# Fitting a minibinder to a four-helix bundle protein

The binder covered a largely helical surface on a four-helix bundle protein from a Candidatus Aminicenantes bacterium. Leucines, valines, isoleucines and aromatic rings made up much of that surface, with charged side chains among them. Nothing was measured: all structures and outcomes here were computed.

Target: MPRIKTTKKHFEIFKIEAERWIRQLGLTEWEVYYSHCKLRLKAQCKYNLIGRNATISLSTEYIDDSIDYDLESDIKRSAFHEVCELLLGPLESMVVQRYALGADDVREETHRIIRRLENFVSNIYKKEHGKSKKCQLQKK

Starting binder, 84 residues: MSFAERLIEILRRLGGKAIIHITPAISLTEIVIDKIDKLLNPYKYPGISPEVREELEEARDVLEEALEKLKEFREEVEEEEEEQ

The predicted pose of the binder on its target:
Amino acid sequence: MPRIKTTKKHFEIFKIEAERWIRQLGLTEWEVYYSHCKLRLKAQCKYNLIGRNATISLSTEYIDDSIDYDLESDIKRSAFHEVCELLLGPLESMVVQRYALGADDVREETHRIIRRLENFVSNIYKKEHGKSKKCQLQKK
Amino acid sequence: MSFAERLIEILRRLGGKAIIHITPAISLTEIVIDKIDKLLNPYKYPGISPEVREELEEARDVLEEALEKLKEFREEVEEEEEEQ
Repeated sequence: MPRIKTTKKHFEIFKIEAERWIRQLGLTEWEVYYSHCKLRLKAQCKYNLIGRNATISLSTEYIDDSIDYDLESDIKRSAFHEVCELLLGPLESMVVQRYALGADDVREETHRIIRRLENFVSNIYKKEHGKSKKCQLQKK
Repeated sequence: MSFAERLIEILRRLGGKAIIHITPAISLTEIVIDKIDKLLNPYKYPGISPEVREELEEARDVLEEALEKLKEFREEVEEEEEEQ
């Protein structure tokens, strides 16, 4: 498969985008490390649920898809998808590893994910229509 | 009020700016649905209990309703921009 090298500048873009999504999805309890290394995939997220730590890695090589390929956009998309692995990691672990957790634990985790999505949209609204208009209403 | 209804109400309050924020919301919802579908695949994970399967299916149903309403809302906003 054709390959494109990713540079240190690409890695910085990847990190900035991942950090942005971590904040927007409320995943700041995770201790996240970043790595720029050769991978079979474009990016990877490895996490440890007990310690709430993760390594989010960007591959040094990307796949060239087309003449109109935009590498920076694909890197940002990769960062977003790897942060979603953190979002979904607890749910996947419960189901895949077959811990003695019941359906109530799965339901609680799916509800937590749904609340994070709702809070993401709510935070966009607060950003766009911020509290600045309230600062002037308190004058009397 | 359902999850889908709460999302749409928040987006309506964004007004004309909603179009640039709807796509990230759709993408997130699609990714969560896709993960749940993978976890429900009986050839990959054949031993999940019926109770766990039901909870995953319920969450997927809630998210699929939200995805449908988000896509409808995006079409509504795009039509309003075309009409000026």

Each mutant was built from the current lead, the best design up to that point, and compared with it.

## Along the binder's three helices

With I10S, L14M and E55L, predicted affinity fell sharply. Binder Ile10 had rested on target Val121, Ser122 and Tyr125, Leu14 on target Ile124, Tyr125 and Glu128, and Glu55 on target Ala103 and Arg107. The mutant could not be placed reliably, but a small, polar serine plausibly left the valine and tyrosine poorly covered.

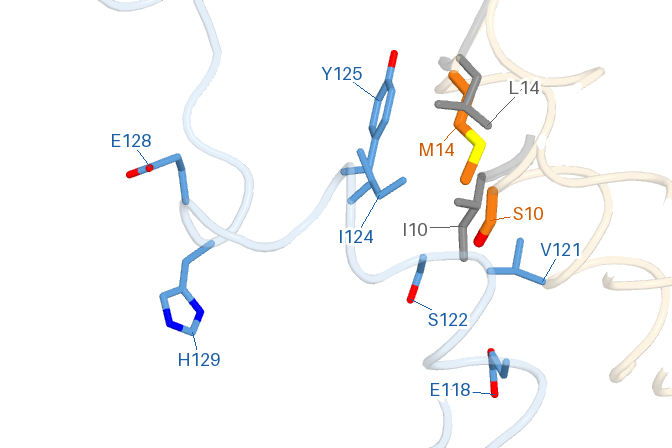
L14M and I10S near target Val121, Ile124 and Tyr125, with old side chains gray, new ones orange and target residues blue. Only one of the repeated predictions is pictured each time, with dashes for its possible hydrogen bonds; the text goes by what most predictions agree on, which may be fewer bonds.

The R13F, V32E mutant was predicted to engage the target far less strongly than the lead, and its position was uncertain. Binder Arg13 had lain against target Tyr125, and Val32 against target Leu88 and Ile113. Burying a carboxylate between those hydrocarbon side chains would be costly, although R13F may have contributed.

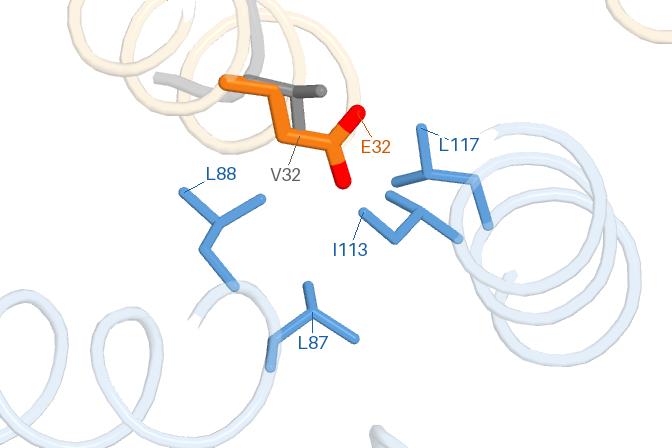
V32E near target Leu87, Leu88, Ile113 and Leu117.

The E51V, L56N mutant came out as much the weaker binder in the prediction, with no dependable placement. Binder Glu51 had only grazed target Ala103, whereas Leu56 had nestled against target Leu91 and Val106. A polar amide on that greasy patch seemed the likelier problem.

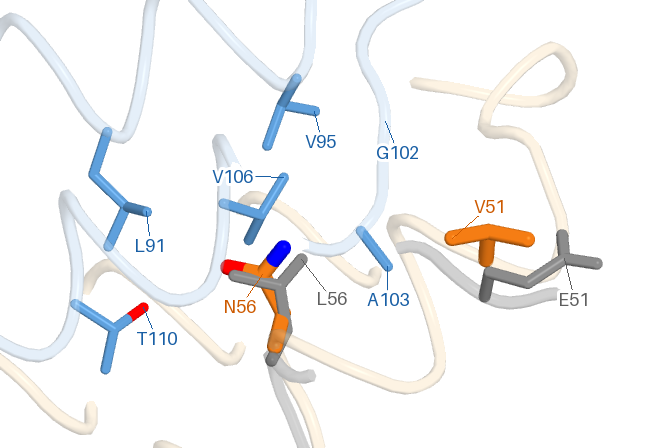
L56N and E51V near target Leu91, Ala103 and Val106.

After L11G, Y45L and E51K, expected affinity dropped steeply. Binder position 45 still met target Val96, and position 51 still brushed target Ala103, but Gly11 lost leucine's contact with target Val121. Glycine also destabilizes helices, so it may have cost both packing and structure.

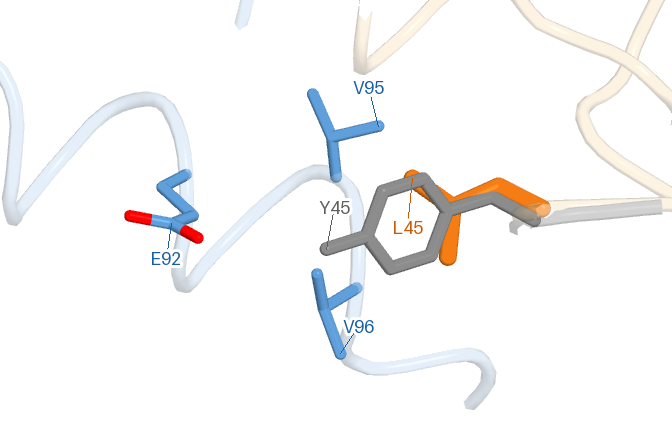
Y45L near target Glu92, Val95 and Val96.

The E55D, V62A mutant bound far less strongly in the model and lacked a trustworthy orientation. Binder Val62 had scarcely reached target Ile114, while Glu55 had leaned on target Ala103 and Arg107. Aspartate keeps the charge but is shorter and less suited to a helix, which may have mattered.

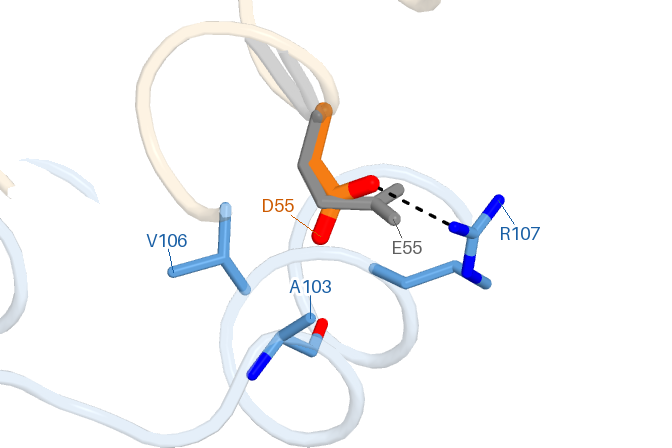
E55D near target Ala103, Val106 and Arg107.

The L39E, L56H mutant was also predicted to be a much weaker binder, with an unresolved position. Binder Leu39 had covered target Leu91, Glu92 and Val95, and Leu56 had shared target Leu91. Both replacements brought polar groups to this patch, and Glu39 risked repulsion from target Glu92. The starting design remained the lead.

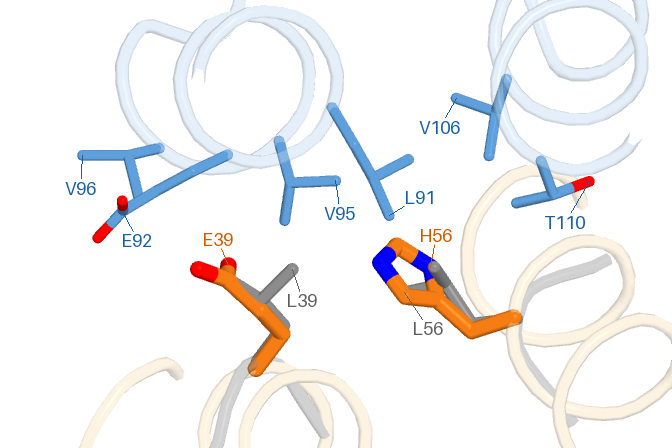
L39E and L56H, laid onto the earlier design's pose, near target Leu91, Glu92, Val95 and Val106.

## Around target Phe120 and Val121

With G16V and A25M, predicted affinity rose. Binder position 16 made no lasting target contact as either residue. Ala25 had hardly reached target Phe120 and Val121, whereas Met25 settled against both and against target Leu117, while binder Pro24 lost its contact with Phe120. The long, flexible methionine probably filled spare hydrophobic space, though Val16 could have helped indirectly. Both mutations were carried forward in the new lead.

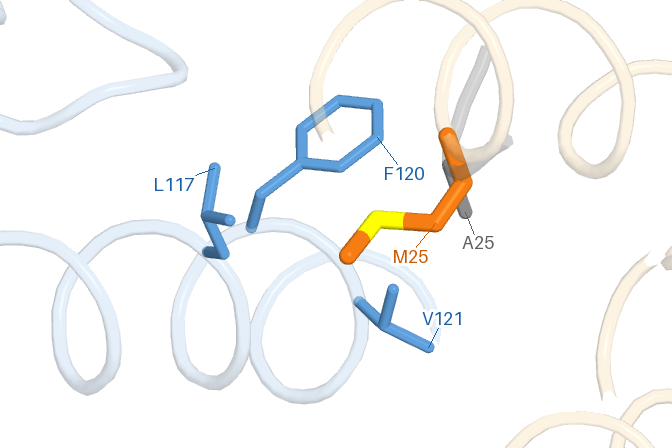
A25M near target Leu117, Phe120 and Val121.

The L11Y, H21Y mutant was modelled as engaging the target less strongly than this lead. Binder Tyr11 kept leucine's contact with target Val121. Tyr21 stayed on target Ile124, as histidine had, and added packing and a hydrogen bond with target Glu128. These contacts did not explain the decline.

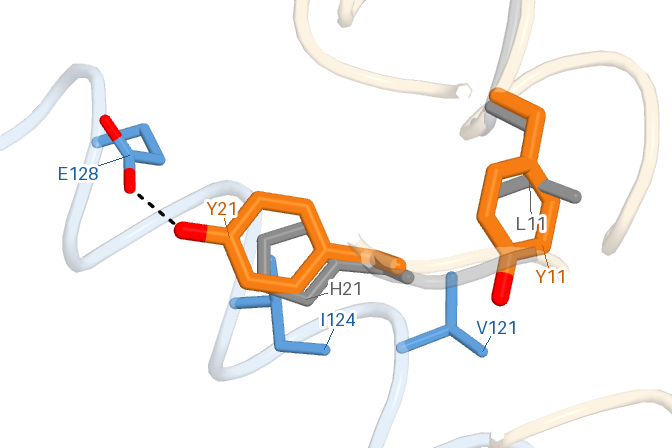
H21Y and L11Y near target Val121, Ile124 and Glu128.

## The charged rim and binder helix 1

The K17F, P24K, K35Y mutant was computed to be far the weaker binder. Phe17 gave up the binder's salt bridge to target Glu128, and position 24 shifted from target Trp21 to Phe120. Tyr35 stayed on target Leu88 but lost lysine's salt bridges to target Glu85 and Glu92. Binder Tyr35 and Tyr45 both gained hydrogen bonds to Glu92, which apparently did not compensate.

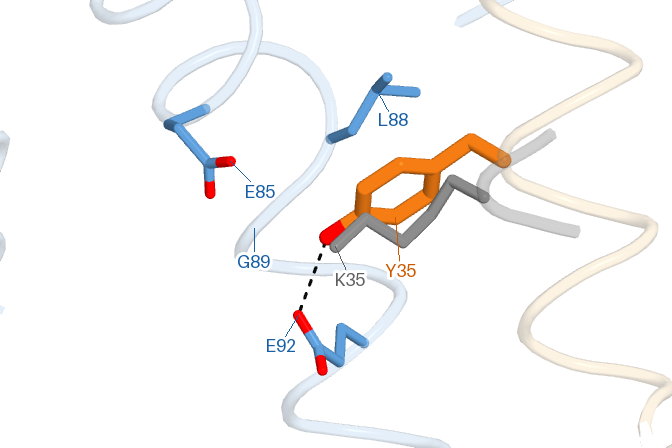
K35Y near target Glu85, Leu88 and Glu92.

After F3L and S49T, expected affinity fell a long way. Binder Leu3 met target Ile114 and Glu118 just as phenylalanine had, and loop position 49 had no persistent target contact before or after. The aromatic ring may have covered more surface, but the contacts left so large a loss unexplained.

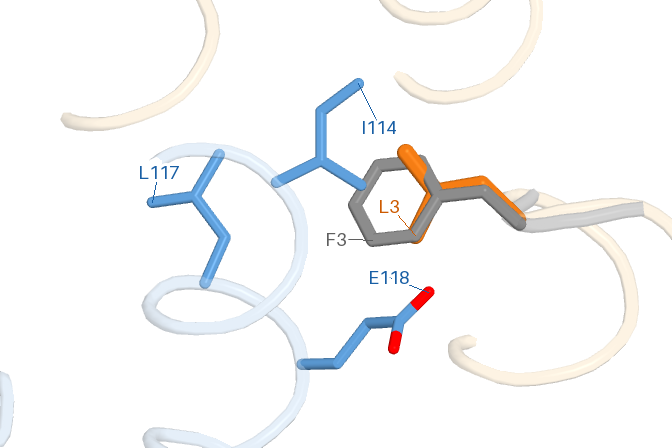
F3L near target Ile114, Leu117 and Glu118.

The L14M, H21Y mutant was predicted to bind about as strongly as the lead and was not kept. Binder Met14 retained target Ile124 and Tyr125 while trading Glu128 for Val121. Tyr21 remained on target Ile124, and binder Val52 picked up target Leu101. This pointed away from L14M as the main cause of the opening mutant's loss.

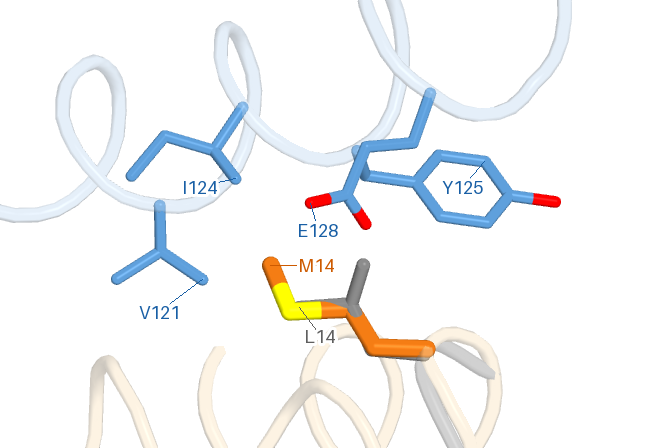
L14M near target Val121, Ile124, Tyr125 and Glu128.

## The middle of binder helix 2

The H21Y, V32T mutant was the weaker binder in the prediction. Binder position 21 again stayed on target Ile124, while Thr32 kept target Leu88 but lost Ile113. Threonine resembles valine with a hydroxyl in place of a methyl, so this result, like that with V32E, suggested a site that preferred hydrocarbon.

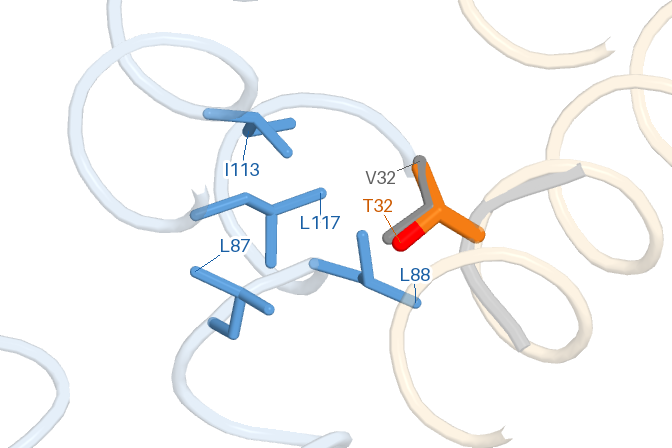
V32T near target Leu87, Leu88, Ile113 and Leu117.

With I31V and V62A, predicted affinity stayed put, and the lead was unchanged. Binder Val31 held target Phe80 and Cys84 but lost His81, Ala62 no longer reached target Ile114, and binder Phe3 gained target Leu117. The lost contacts seemed dispensable, making E55D the stronger suspect in its earlier pairing with V62A.

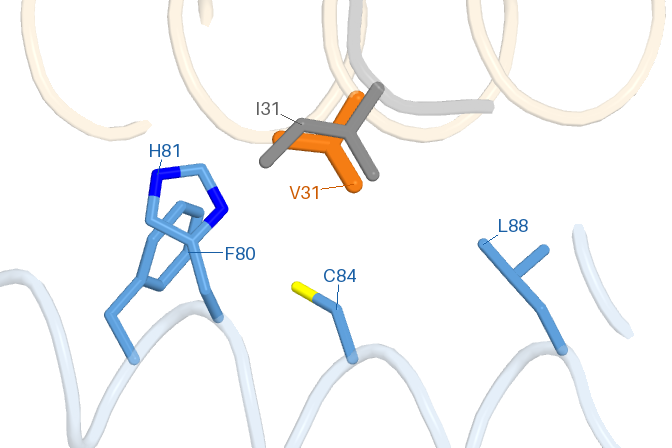
I31V near target Phe80, His81, Cys84 and Leu88.

The L28F, E51Q, L56I mutant engaged the target far less strongly in the model. Binder Phe28 kept target Phe80 and Phe120 but lost target Leu25 and Leu117. Ile56 kept target Val106 but lost Leu91, and position 51 still only skimmed target Ala103.

Elsewhere, binder Leu11, Leu14 and Pro24 lost packing, while Phe3, His21 and Lys35 gained contacts. Both leucine replacements were hydrophobic, so shape probably mattered as well as greasiness.

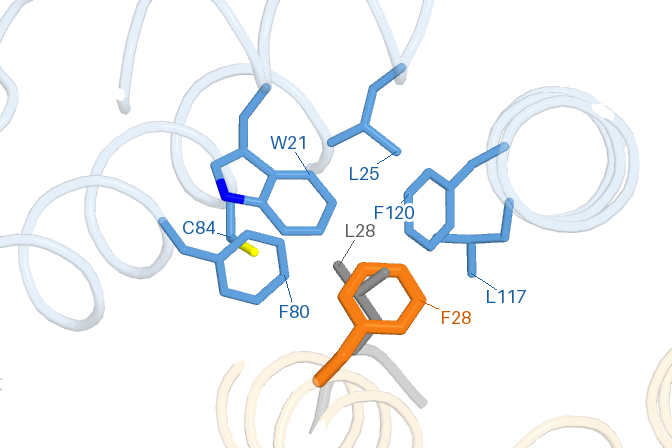
L28F near target Leu25, Phe80, Leu117 and Phe120.

The H21Y, L28I mutant was likewise computed to be weaker than the lead. Binder Tyr21 remained on target Ile124, and Lys17 lost its packing against target Glu128. Ile28 held target Phe80 and Leu117 but lost target Leu25 and Phe120. Branching closer to the backbone, isoleucine apparently could not reproduce leucine's reach.

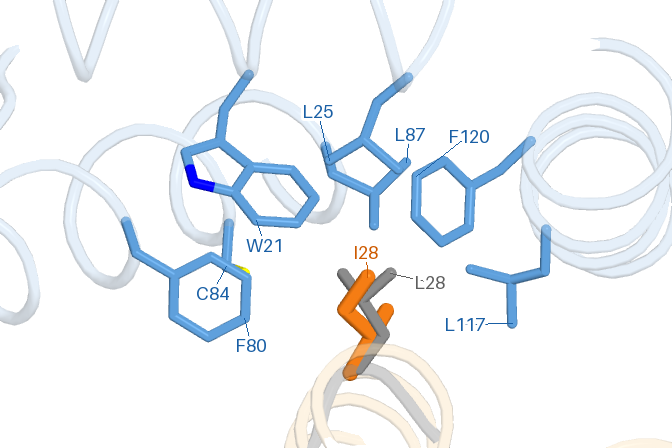
L28I near target Leu25, Phe80, Leu117 and Phe120.

## Binder helix 1 and the loop near target Val96

With L11Y, R13K and Y45N, predicted affinity increased, and all three entered the new lead. Binder Tyr11 kept target Val121, Lys13 kept target Tyr125, and Asn45 withdrew to the fringe of target Val96. Binder His21 gained a hydrogen bond to target Glu128, while Leu14 lost target Ile124. These changes offered no clear explanation, and since L11Y had also appeared in a mutant predicted to be weaker, it could not simply take the credit.

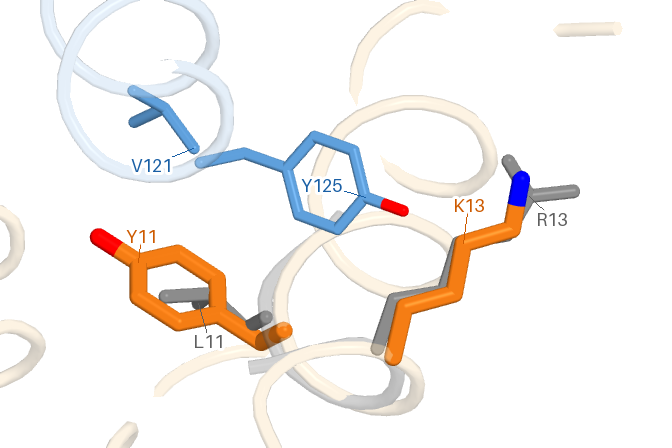
R13K and L11Y near target Val121 and Tyr125.

## The whole interface

The best design overall carried L11Y, R13K, G16V, A25M and Y45N. It was predicted to bind far better than the starting design, and its interface was modelled with confidence.

Final binder: MSFAERLIEIYRKLGVKAIIHITPMISLTEIVIDKIDKLLNPYKNPGISPEVREELEEARDVLEEALEKLKEFREEVEEEEEEQ

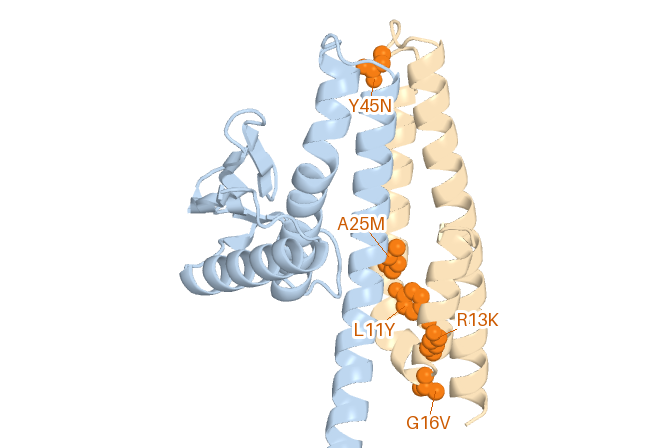
The final complex, with the target pale blue, the binder pale orange and side chains that differ from the start as orange spheres.

Because mutations always came in groups, preferences at single positions remained inferences. The predictions favored a closely fitted hydrophobic center: binder Met25 on target Leu117, Phe120 and Val121, binder Leu28 among target Leu25, Phe80, Leu117 and Phe120, and binder Val32 on target Leu88 and Ile113. They also favored leucines at binder positions 39 and 56 over target Leu91 and Val95, and substantial nonpolar surfaces at positions 3, 10 and 11 along target Ile114, Val121 and Tyr125.

At the rim, they favored binder Lys17 and Lys35 paired with target glutamates, and the full length of binder Glu55 beside target Arg107. Binder positions 14, 31 and 62 seemed to tolerate conservative changes. The predictions argued against polar or charged groups on the hydrophobic patches, glycine at binder position 11, and replacing Leu28 or Leu56 with differently shaped side chains, even greasy ones.